# Designing a minibinder against a Methylosinus RelE/ParE toxin

The target is a type II toxin-antitoxin system RelE/ParE family toxin from Methylosinus.

Target sequence: MVSPRNRHNEARCADRAPQQENRPLNVPVLWQDQAIADLDRILDYIERESPQGALTMARAIREGADVLLSEYSKIGRRGRVAGTRELVITRTPFVLVYRLRRSPQRVEILRLLHGAQKWPSEKKRR

Starting binder: MSELEKEAIKIIKESLKMAGIDLSDEELAKFKMFEGELSNGNLLFVLYKGPKDPPEVYYAILPKQ

Computed backbone of the complex, before any changes:
């Protein structure tokens, strides 16, 4: 059963996404030190159990961060921390935390967190 | 629904399952979808619900056919 909104709205949703003629085609994506450390830790953990799983995961994360956000930088939802955005990475349990900067225009990847991980509410109190 | 849209929905449902979210077909039908193209030629499918900024968003990327 298909709702009326499902098919017709999907055909007309192009109004929202492609404003490509007058926007930067590629905004640089810069991984901050903590995000690099997050990525390394995640991939090292997965690789112990499955090298192929780690490769698959790395590709999905790179696709979301380096390709998708470069071209659709505003796609992420409002993040838990003011000034940040969050994107659930497809085919992974991970959430990418990033911010948009100007002068120069760029995406800064701040953290890569497991979806169940509390942040920043799990600050290092101990 | 096109075959590519069906594949994108399948990928998104798998992703939701990995994240511990199990949305019914009825709940997914409340999402709108838009299609885009990435500069590498791959196809982007986005399901979204809520205000345009910031929406609740899930996505799939498929190779260009």
């Amino acid at each position: 059963m298909v709702s009326p909104r499902n098919r017709h709205n999907e055909a007309r949703c192009a109004d929202r996404a492609p404003q490509q003629e007058n926007r930067p085609l590629n905004v640089p994506v810069l991984w901050q030190d903590q995000a690099i450390a997050d990525l390394d830790r995640i991939l090292d953990y997965i690789e112990r159990e499955s090298p192929q799983g780690a490769l698959t995961m790395a590709r999905a994360i790179r696709e979301g961060a380096d390709v998708l956000l470069s071209e659709y930088s505003k796609i992420g939802r409002r993040g838990r921390v003011a000034g940040t955005r969050e994107l659930v990475i497809t085919r992974t349990p991970f959430v990418l935390v990033y911010r948009l900067r100007r002068s120069p225009q760029r995406v800064e990847i701040l953290r890569l967190l497991h979806g169940a991980q509390k942040w920043p509410s799990e600050k290092k109190r101990r | 629904m096109s075959e590519l849209e069906k594949e994108a929905i399948k990928i998104i449902k798998e992703s939701l399952k990995m994240a511990g979210i199990d949305l019914s077909d009825e709940e997914l039908a409340k999402f709108k979808m838009f299609e885009g193209e990435l500069s590498n030629g791959n196809l982007l499918f986005v399901l979204y619900k809520g205000p345009k900024d910031p929406p609740e968003v899930y996505y799939a990327i498929l190779p260009k056919q």

All structures here are predicted, and every statement about binding comes from scoring their interfaces, not from measurement.

## Round 1: P54V

What happens when valine replaces a proline in a binder loop? Predicted binding is essentially unchanged, and the starting design remains the parent. P54 rests against target R77 and R78, whereas valine finds no lasting partner and the binder shifts. The proline's contacts appear dispensable.

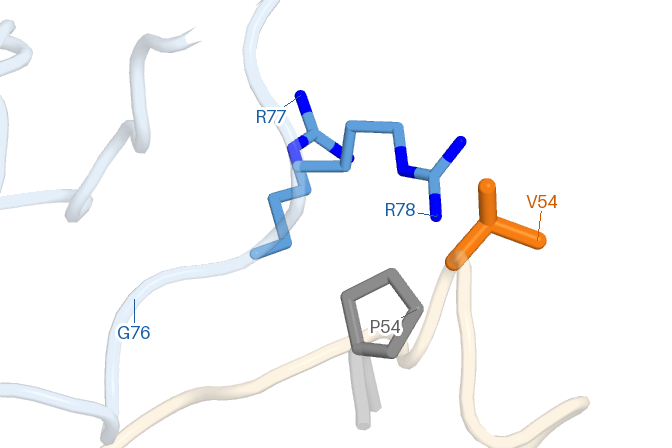
P54V near target G76, R77 and R78, with the old side chain in gray, the new one in orange and target residues in blue. Throughout, dashed lines are the polar contacts of just the one model drawn; only those that persist from model to model count as bonds in the text.

## Round 2: Y59G

What if the tyrosine on the binder's third strand becomes glycine? Predicted affinity falls sharply, and the mutation is dropped. Y59 lies against target L68, L87, I89 and T90. Its backbone hydrogen-bonds to T90, and its side chain bonds to that residue's backbone. Glycine has no side chain to fill this largely hydrophobic site, which probably explains why no reliable bound pose emerges.

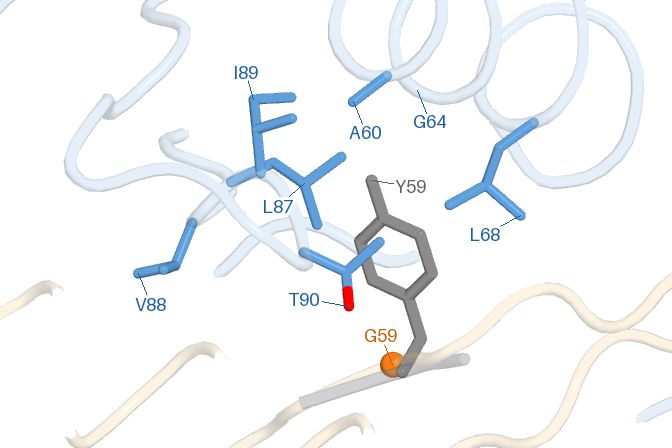
Y59G overlaid on the parent's pose, near target L68, L87, I89 and T90.

## Round 3: E5A + Y59I

How does isoleucine at 59 fare alongside alanine in the binder's first helix? The pair is predicted to destabilize the complex severely and is discarded. The variant cannot be placed with confidence. E5 only grazes target R7, so losing the ring and hydroxyl of Y59 is the likelier cause, though this round cannot separate the mutations.

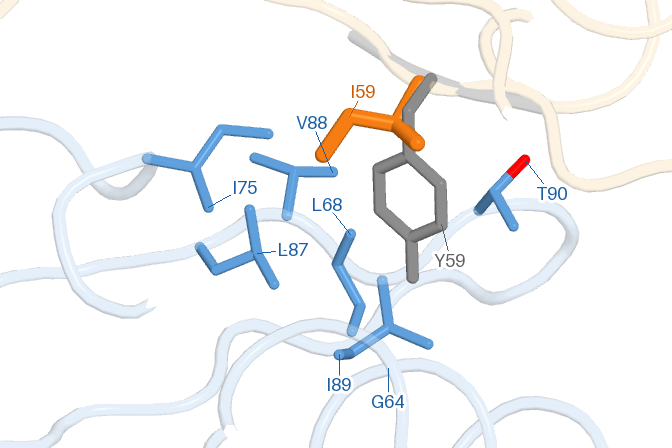
Y59I overlaid on the parent's pose, near target L68, I75, L87 and T90.

## Round 4: F34R

What does arginine do in place of phenylalanine on the binder's first strand? This variant is expected to be a stronger binder and becomes the parent. F34 touches target A17, while R34 holds no persistent contact and the pose moves. The contacts do not explain the gain.

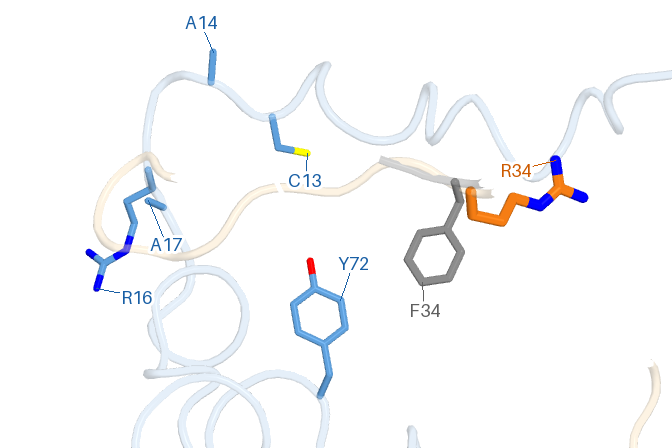
F34R near target C13, A14, R16 and A17.

## Round 5: S15L + A60I

What follows from larger hydrophobic residues in the binder's first helix and third strand? Predicted binding is greatly reduced, so neither is kept. S15 nestles against target T90, hydrogen-bonding to it and to the backbone of R91, while binder A60 just brushes T90. The variant has no dependable pose. Leucine cannot make serine's side-chain bonds, and either replacement might crowd T90.

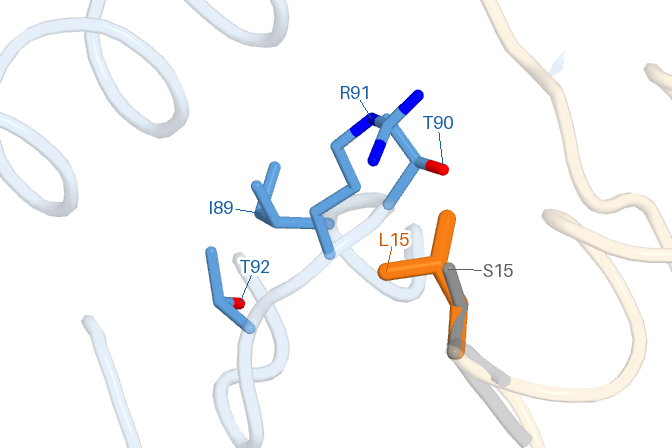
S15L overlaid on the parent's pose, near target I89, T90, R91 and T92.

## Round 6: I11E

How does glutamate compare with isoleucine in the binder's first helix? Predicted affinity falls, and I11 stays. Both residues lean on target R91, and glutamate adds a salt bridge. Arginine offers a nonpolar stem as well as a charged tip, and covering that stem may be worth more than a charge pair competing with water.

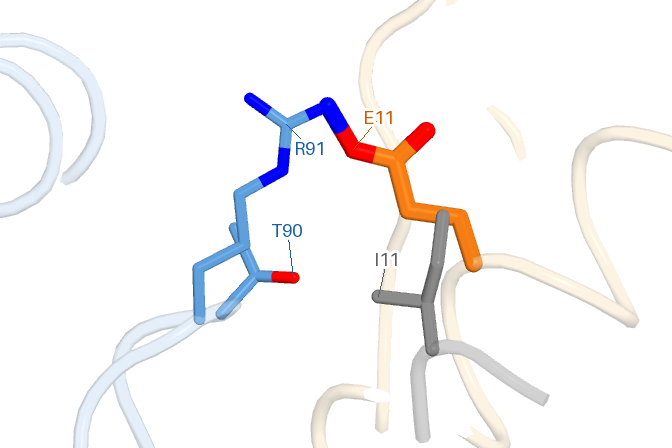
I11E beside target T90 and R91.

## Round 7: I61R

What about arginine at position 61 of the binder's third strand? The result is expected to be a much weaker binder and is set aside. Like isoleucine, arginine contacts target E63, and it also forms a salt bridge there. However, binder Y59 picks up target I75 while losing I89 and its backbone bond to T90. Binder S15 also loses its bond to T90. The new charge pair seems to come at the expense of more valuable contacts.

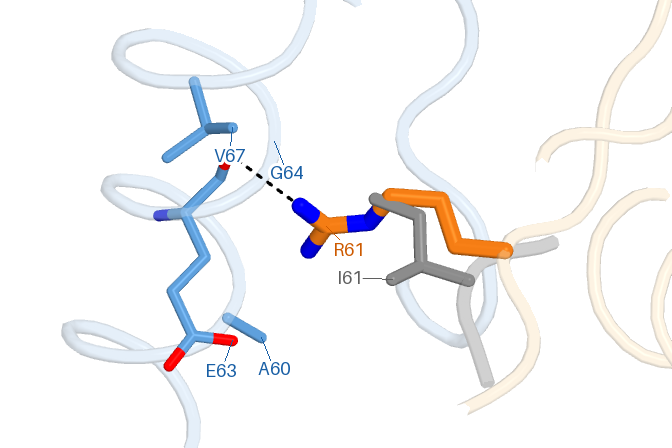
I61R near target E63, G64 and V67.

## Round 8: E37D

Does shortening a glutamate on the binder's first strand matter? Predicted affinity holds about level, and the parent keeps E37. Both residues hydrogen-bond to target Y72 through their own backbone, an interaction that need not depend on side-chain length.

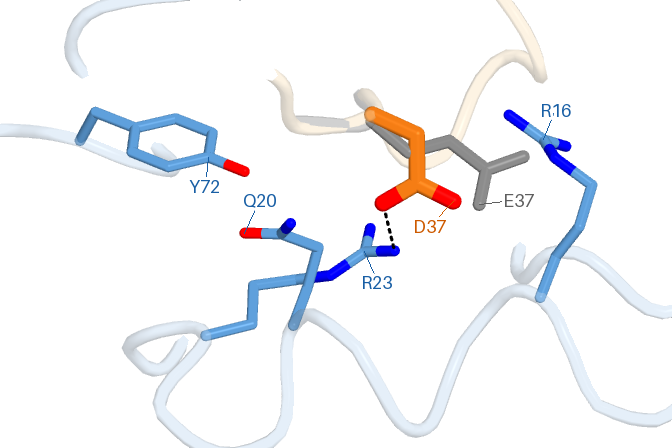
E37D near target R23 and Y72, with the parent overlaid on the new pose.

## Round 9: E37Q + Y59E

What if the binder exchanges a charge at 37 for one at 59? Predicted binding is heavily reduced, and the parent stands. Q37 preserves the backbone bond to target Y72. E59 touches target L68, I75 and L87 and retains its backbone bond to T90, but lacks tyrosine's side-chain bond and its packing on I89 and T90.

Elsewhere, binder L16, L38 and I61 gain contacts with target V88, L68 and R91, respectively, while binder S15 loses its T90 bond and Y58 leaves target V88. A carboxylate among hydrophobic residues is the probable liability, although E37Q is not tested alone.

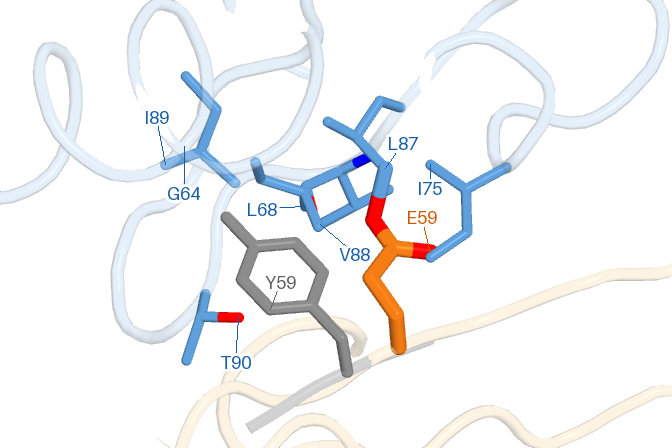
Y59E among target L68, I75, L87 and T90.

## Round 10: G36L + L38R

How do leucine and arginine fare together on the binder's first strand? They are predicted to destabilize the complex and are not carried forward. L36 packs against target Y72, which glycine scarcely reaches. R38 gives up leucine's contacts with target V67 and Y72 for a salt bridge to E71.

Binder E14 and R34 gain polar links to target R91 and N22, respectively, while binder I61 leaves target E63. Lost hydrophobic packing may outweigh the additions, but either mutation could be responsible.

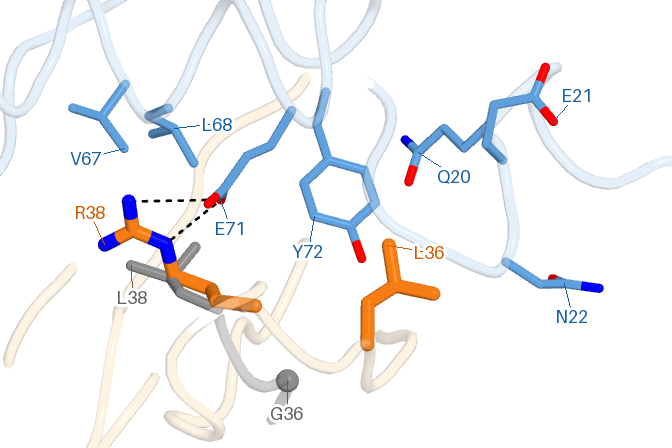
G36L + L38R near target V67, L68, E71 and Y72.

## Round 11: F31Y

What comes of adding a hydroxyl to a phenylalanine in a binder loop? Predicted affinity rises, and F31Y joins F34R in the parent. Neither ring makes sustained contact with the target, and binder S15 even loses its hydrogen bond to target T90. Nothing in these contacts accounts for the improvement.

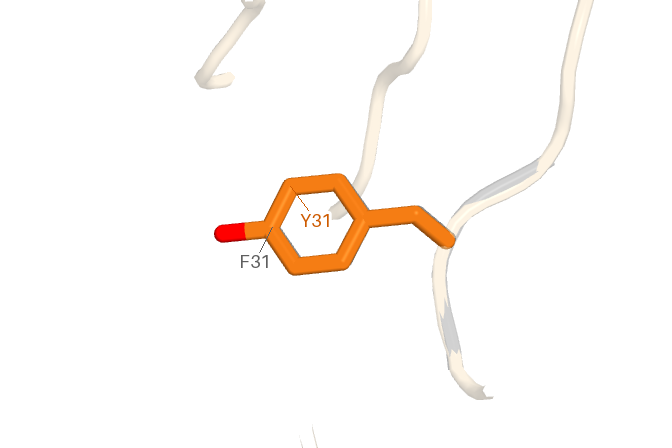
F31Y with the earlier binder overlaid on the new pose and no target residue close enough to show.

## Round 12: Y59I

What does isoleucine at binder position 59 do by itself? Predicted binding is drastically reduced, so Y59 remains. No credible pose replaces the one in which tyrosine contacts target L68, L87, I89 and T90. This mutation alone could therefore account for round 3, and hydrophobicity does not appear sufficient here.

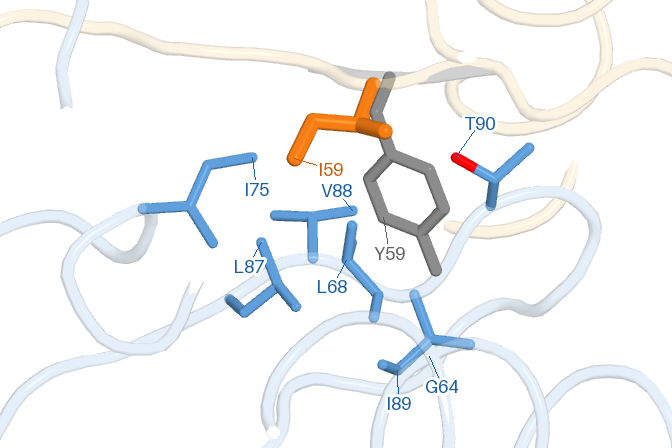
Y59I overlaid on the parent's pose, near target L68, L87, I89 and T90.

## Round 13: Y59F

What if binder position 59 keeps its ring and loses only the hydroxyl? This variant is expected to be a far weaker binder and is rejected. Its placement on the target is again uncertain. Phenylalanine could offer similar packing, but cannot make the side-chain hydrogen bond to the backbone of target T90. That bond, which every replacement at 59 lacks, probably helps fix the binder in place.

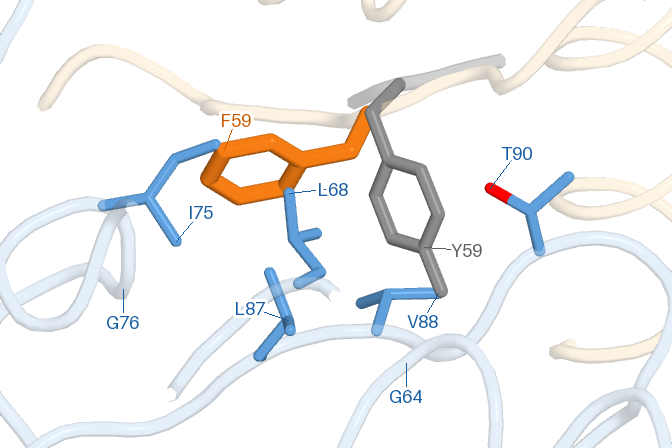
Y59F overlaid on the parent's pose, near target L68, L87 and T90.

## Round 14: P54Y

How does tyrosine behave at binder loop position 54? Predicted affinity drops, and proline is retained. In this parent, P54 contacts target R77 and R85. Tyrosine lies against R78 instead, the pose shifts, and binder S15 regains its bond to target T90. Since valine was tolerated, the bulky ring may be the difficulty, though the contacts leave this open.

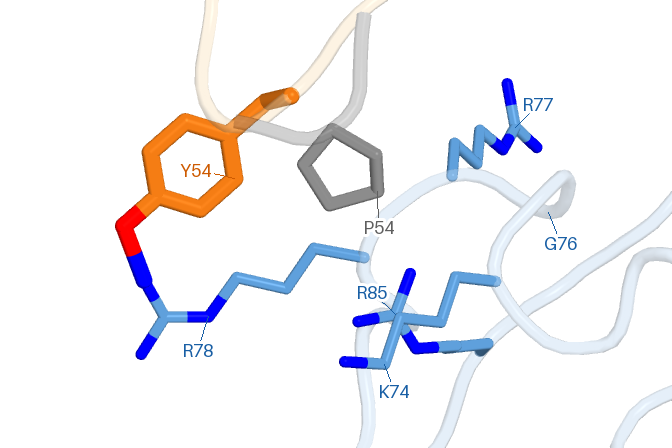
P54Y near target R77, R78 and R85.

## Round 15: S15E

What happens with glutamate in place of the binder's helical S15? It is predicted to destabilize the complex markedly and is not adopted. E15 keeps serine's packing on target T90 and its bond to the R91 backbone, and adds a bond to T90.

Yet the binder moves: its M18 leaves target R91 and T92, and its E37 loses the bond to target Y72. New contacts, from binder L38 to target V67 and from binder N40 and N42 to target E63, apparently do not compensate. The longer side chain may push the helix out of position.

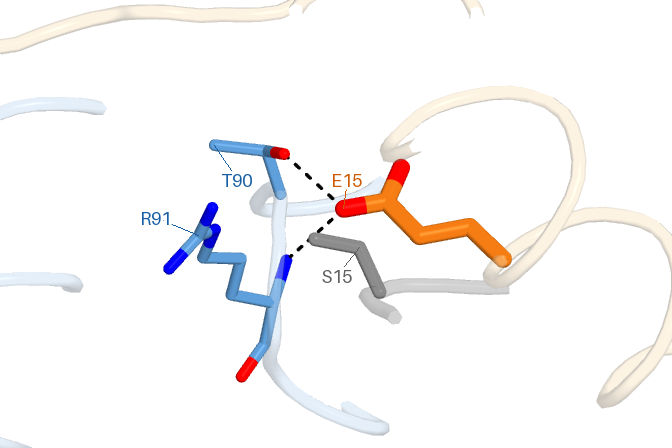
S15E beside target T90 and R91.

## Round 16: A19M + P54D

What do methionine in the binder's first helix and aspartate in its loop bring? Predicted binding is improved, and both enter the parent. A19 touches only target P93, while the long, flexible methionine also reaches V88 and G115. As the pose adjusts, D54 trades proline's contacts with target R77 and R85 for packing on R78 and a hydrogen bond to its backbone.

Broader hydrophobic coverage and an acid beside an arginine-rich loop are both plausible benefits. Neither mutation is tested alone, so the credit belongs to the pair.

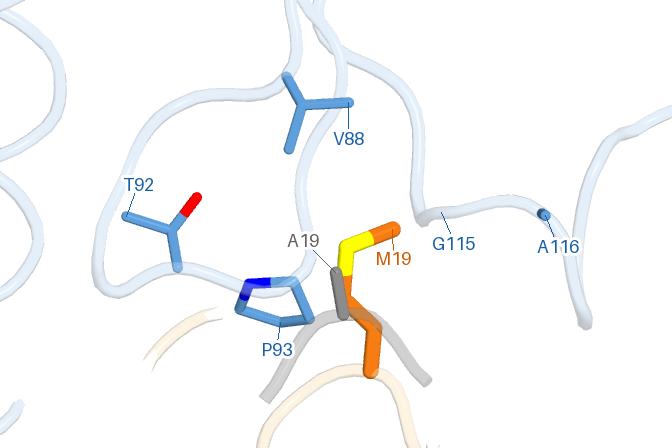
A19M near target V88, P93 and G115.

## Round 17: S15F

How does an aromatic ring fare at binder position 15? Predicted affinity falls steeply, and serine stays. F15 spreads over target V88, I89 and T90 but cannot bond to the R91 backbone.

The pose shifts, separating binder M18, M19 and E37 from target R91, P93 and Y72, respectively. Binder N42 gains target E63 and Y59 gains target I75. With glutamate and the leucine-containing pair also disfavored, limited room at 15 is the simplest inference.

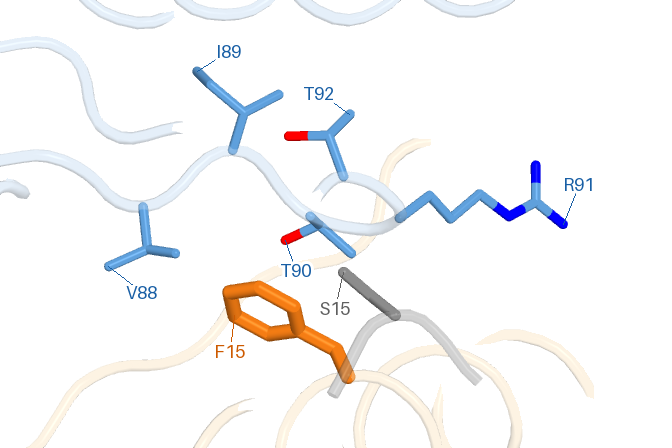
S15F near target V88, I89, T90 and R91.

## Round 18: L38R

What does arginine at binder position 38 do without G36L? The variant is expected to be a weaker binder, and L38 is kept. Leucine here packs against target E71 and Y72. Arginine still touches E71 and forms salt bridges with it and target E63, but loses Y72. As in round 10, charge pairing seems a poor exchange for leucine's packing.

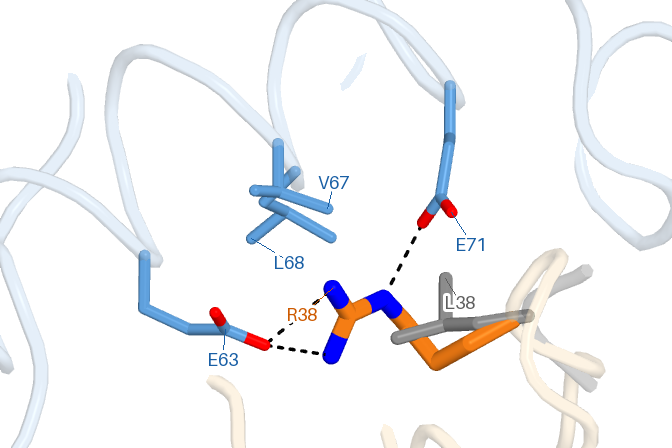
L38R near target E63 and E71, with the parent overlaid on the new pose.

## The resulting design

The best design comes from round 16 and carries A19M + F31Y + F34R + P54D. It is expected to be a much stronger binder than the starting design, and its interface is predicted with confidence.

Final binder: MSELEKEAIKIIKESLKMMGIDLSDEELAKYKMREGELSNGNLLFVLYKGPKDDPEVYYAILPKQ

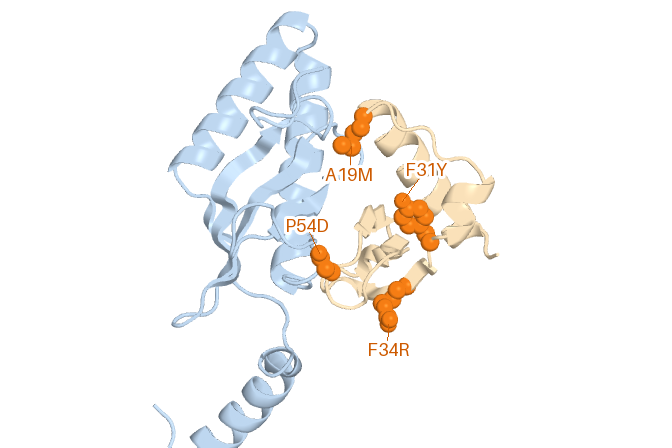
The final complex, with the target in pale blue, the binder in pale orange and side chains that differ from the start as orange spheres.

## What this target wants from a binder

Above all, the predictions favor tyrosine at binder position 59, with its ring against target L68, L87, I89 and T90 and its hydroxyl bonded to the T90 backbone. They also favor a small serine at binder position 15, close to target T90 and R91.

Around these, the modelled interface relies on hydrophobic side chains. Binder I11 and M18 cover target R91, while binder L38, L44, V46 and V57 cover the surface formed by target L68, E71, Y72 and I75. Binder E37 and S39 add hydrogen bonds to target Y72 and E71, and binder D53 forms a salt bridge with target R78. Binder M19 and D54 are favored as a pair, and Y31 and R34 for reasons the contacts do not reveal.

The predictions argue against replacing binder Y59, even with phenylalanine, enlarging S15, or placing tyrosine at 54. They also disfavor trading binder I11, L38 or I61 for charged residues: each such exchange creates a salt bridge, yet lowers predicted affinity.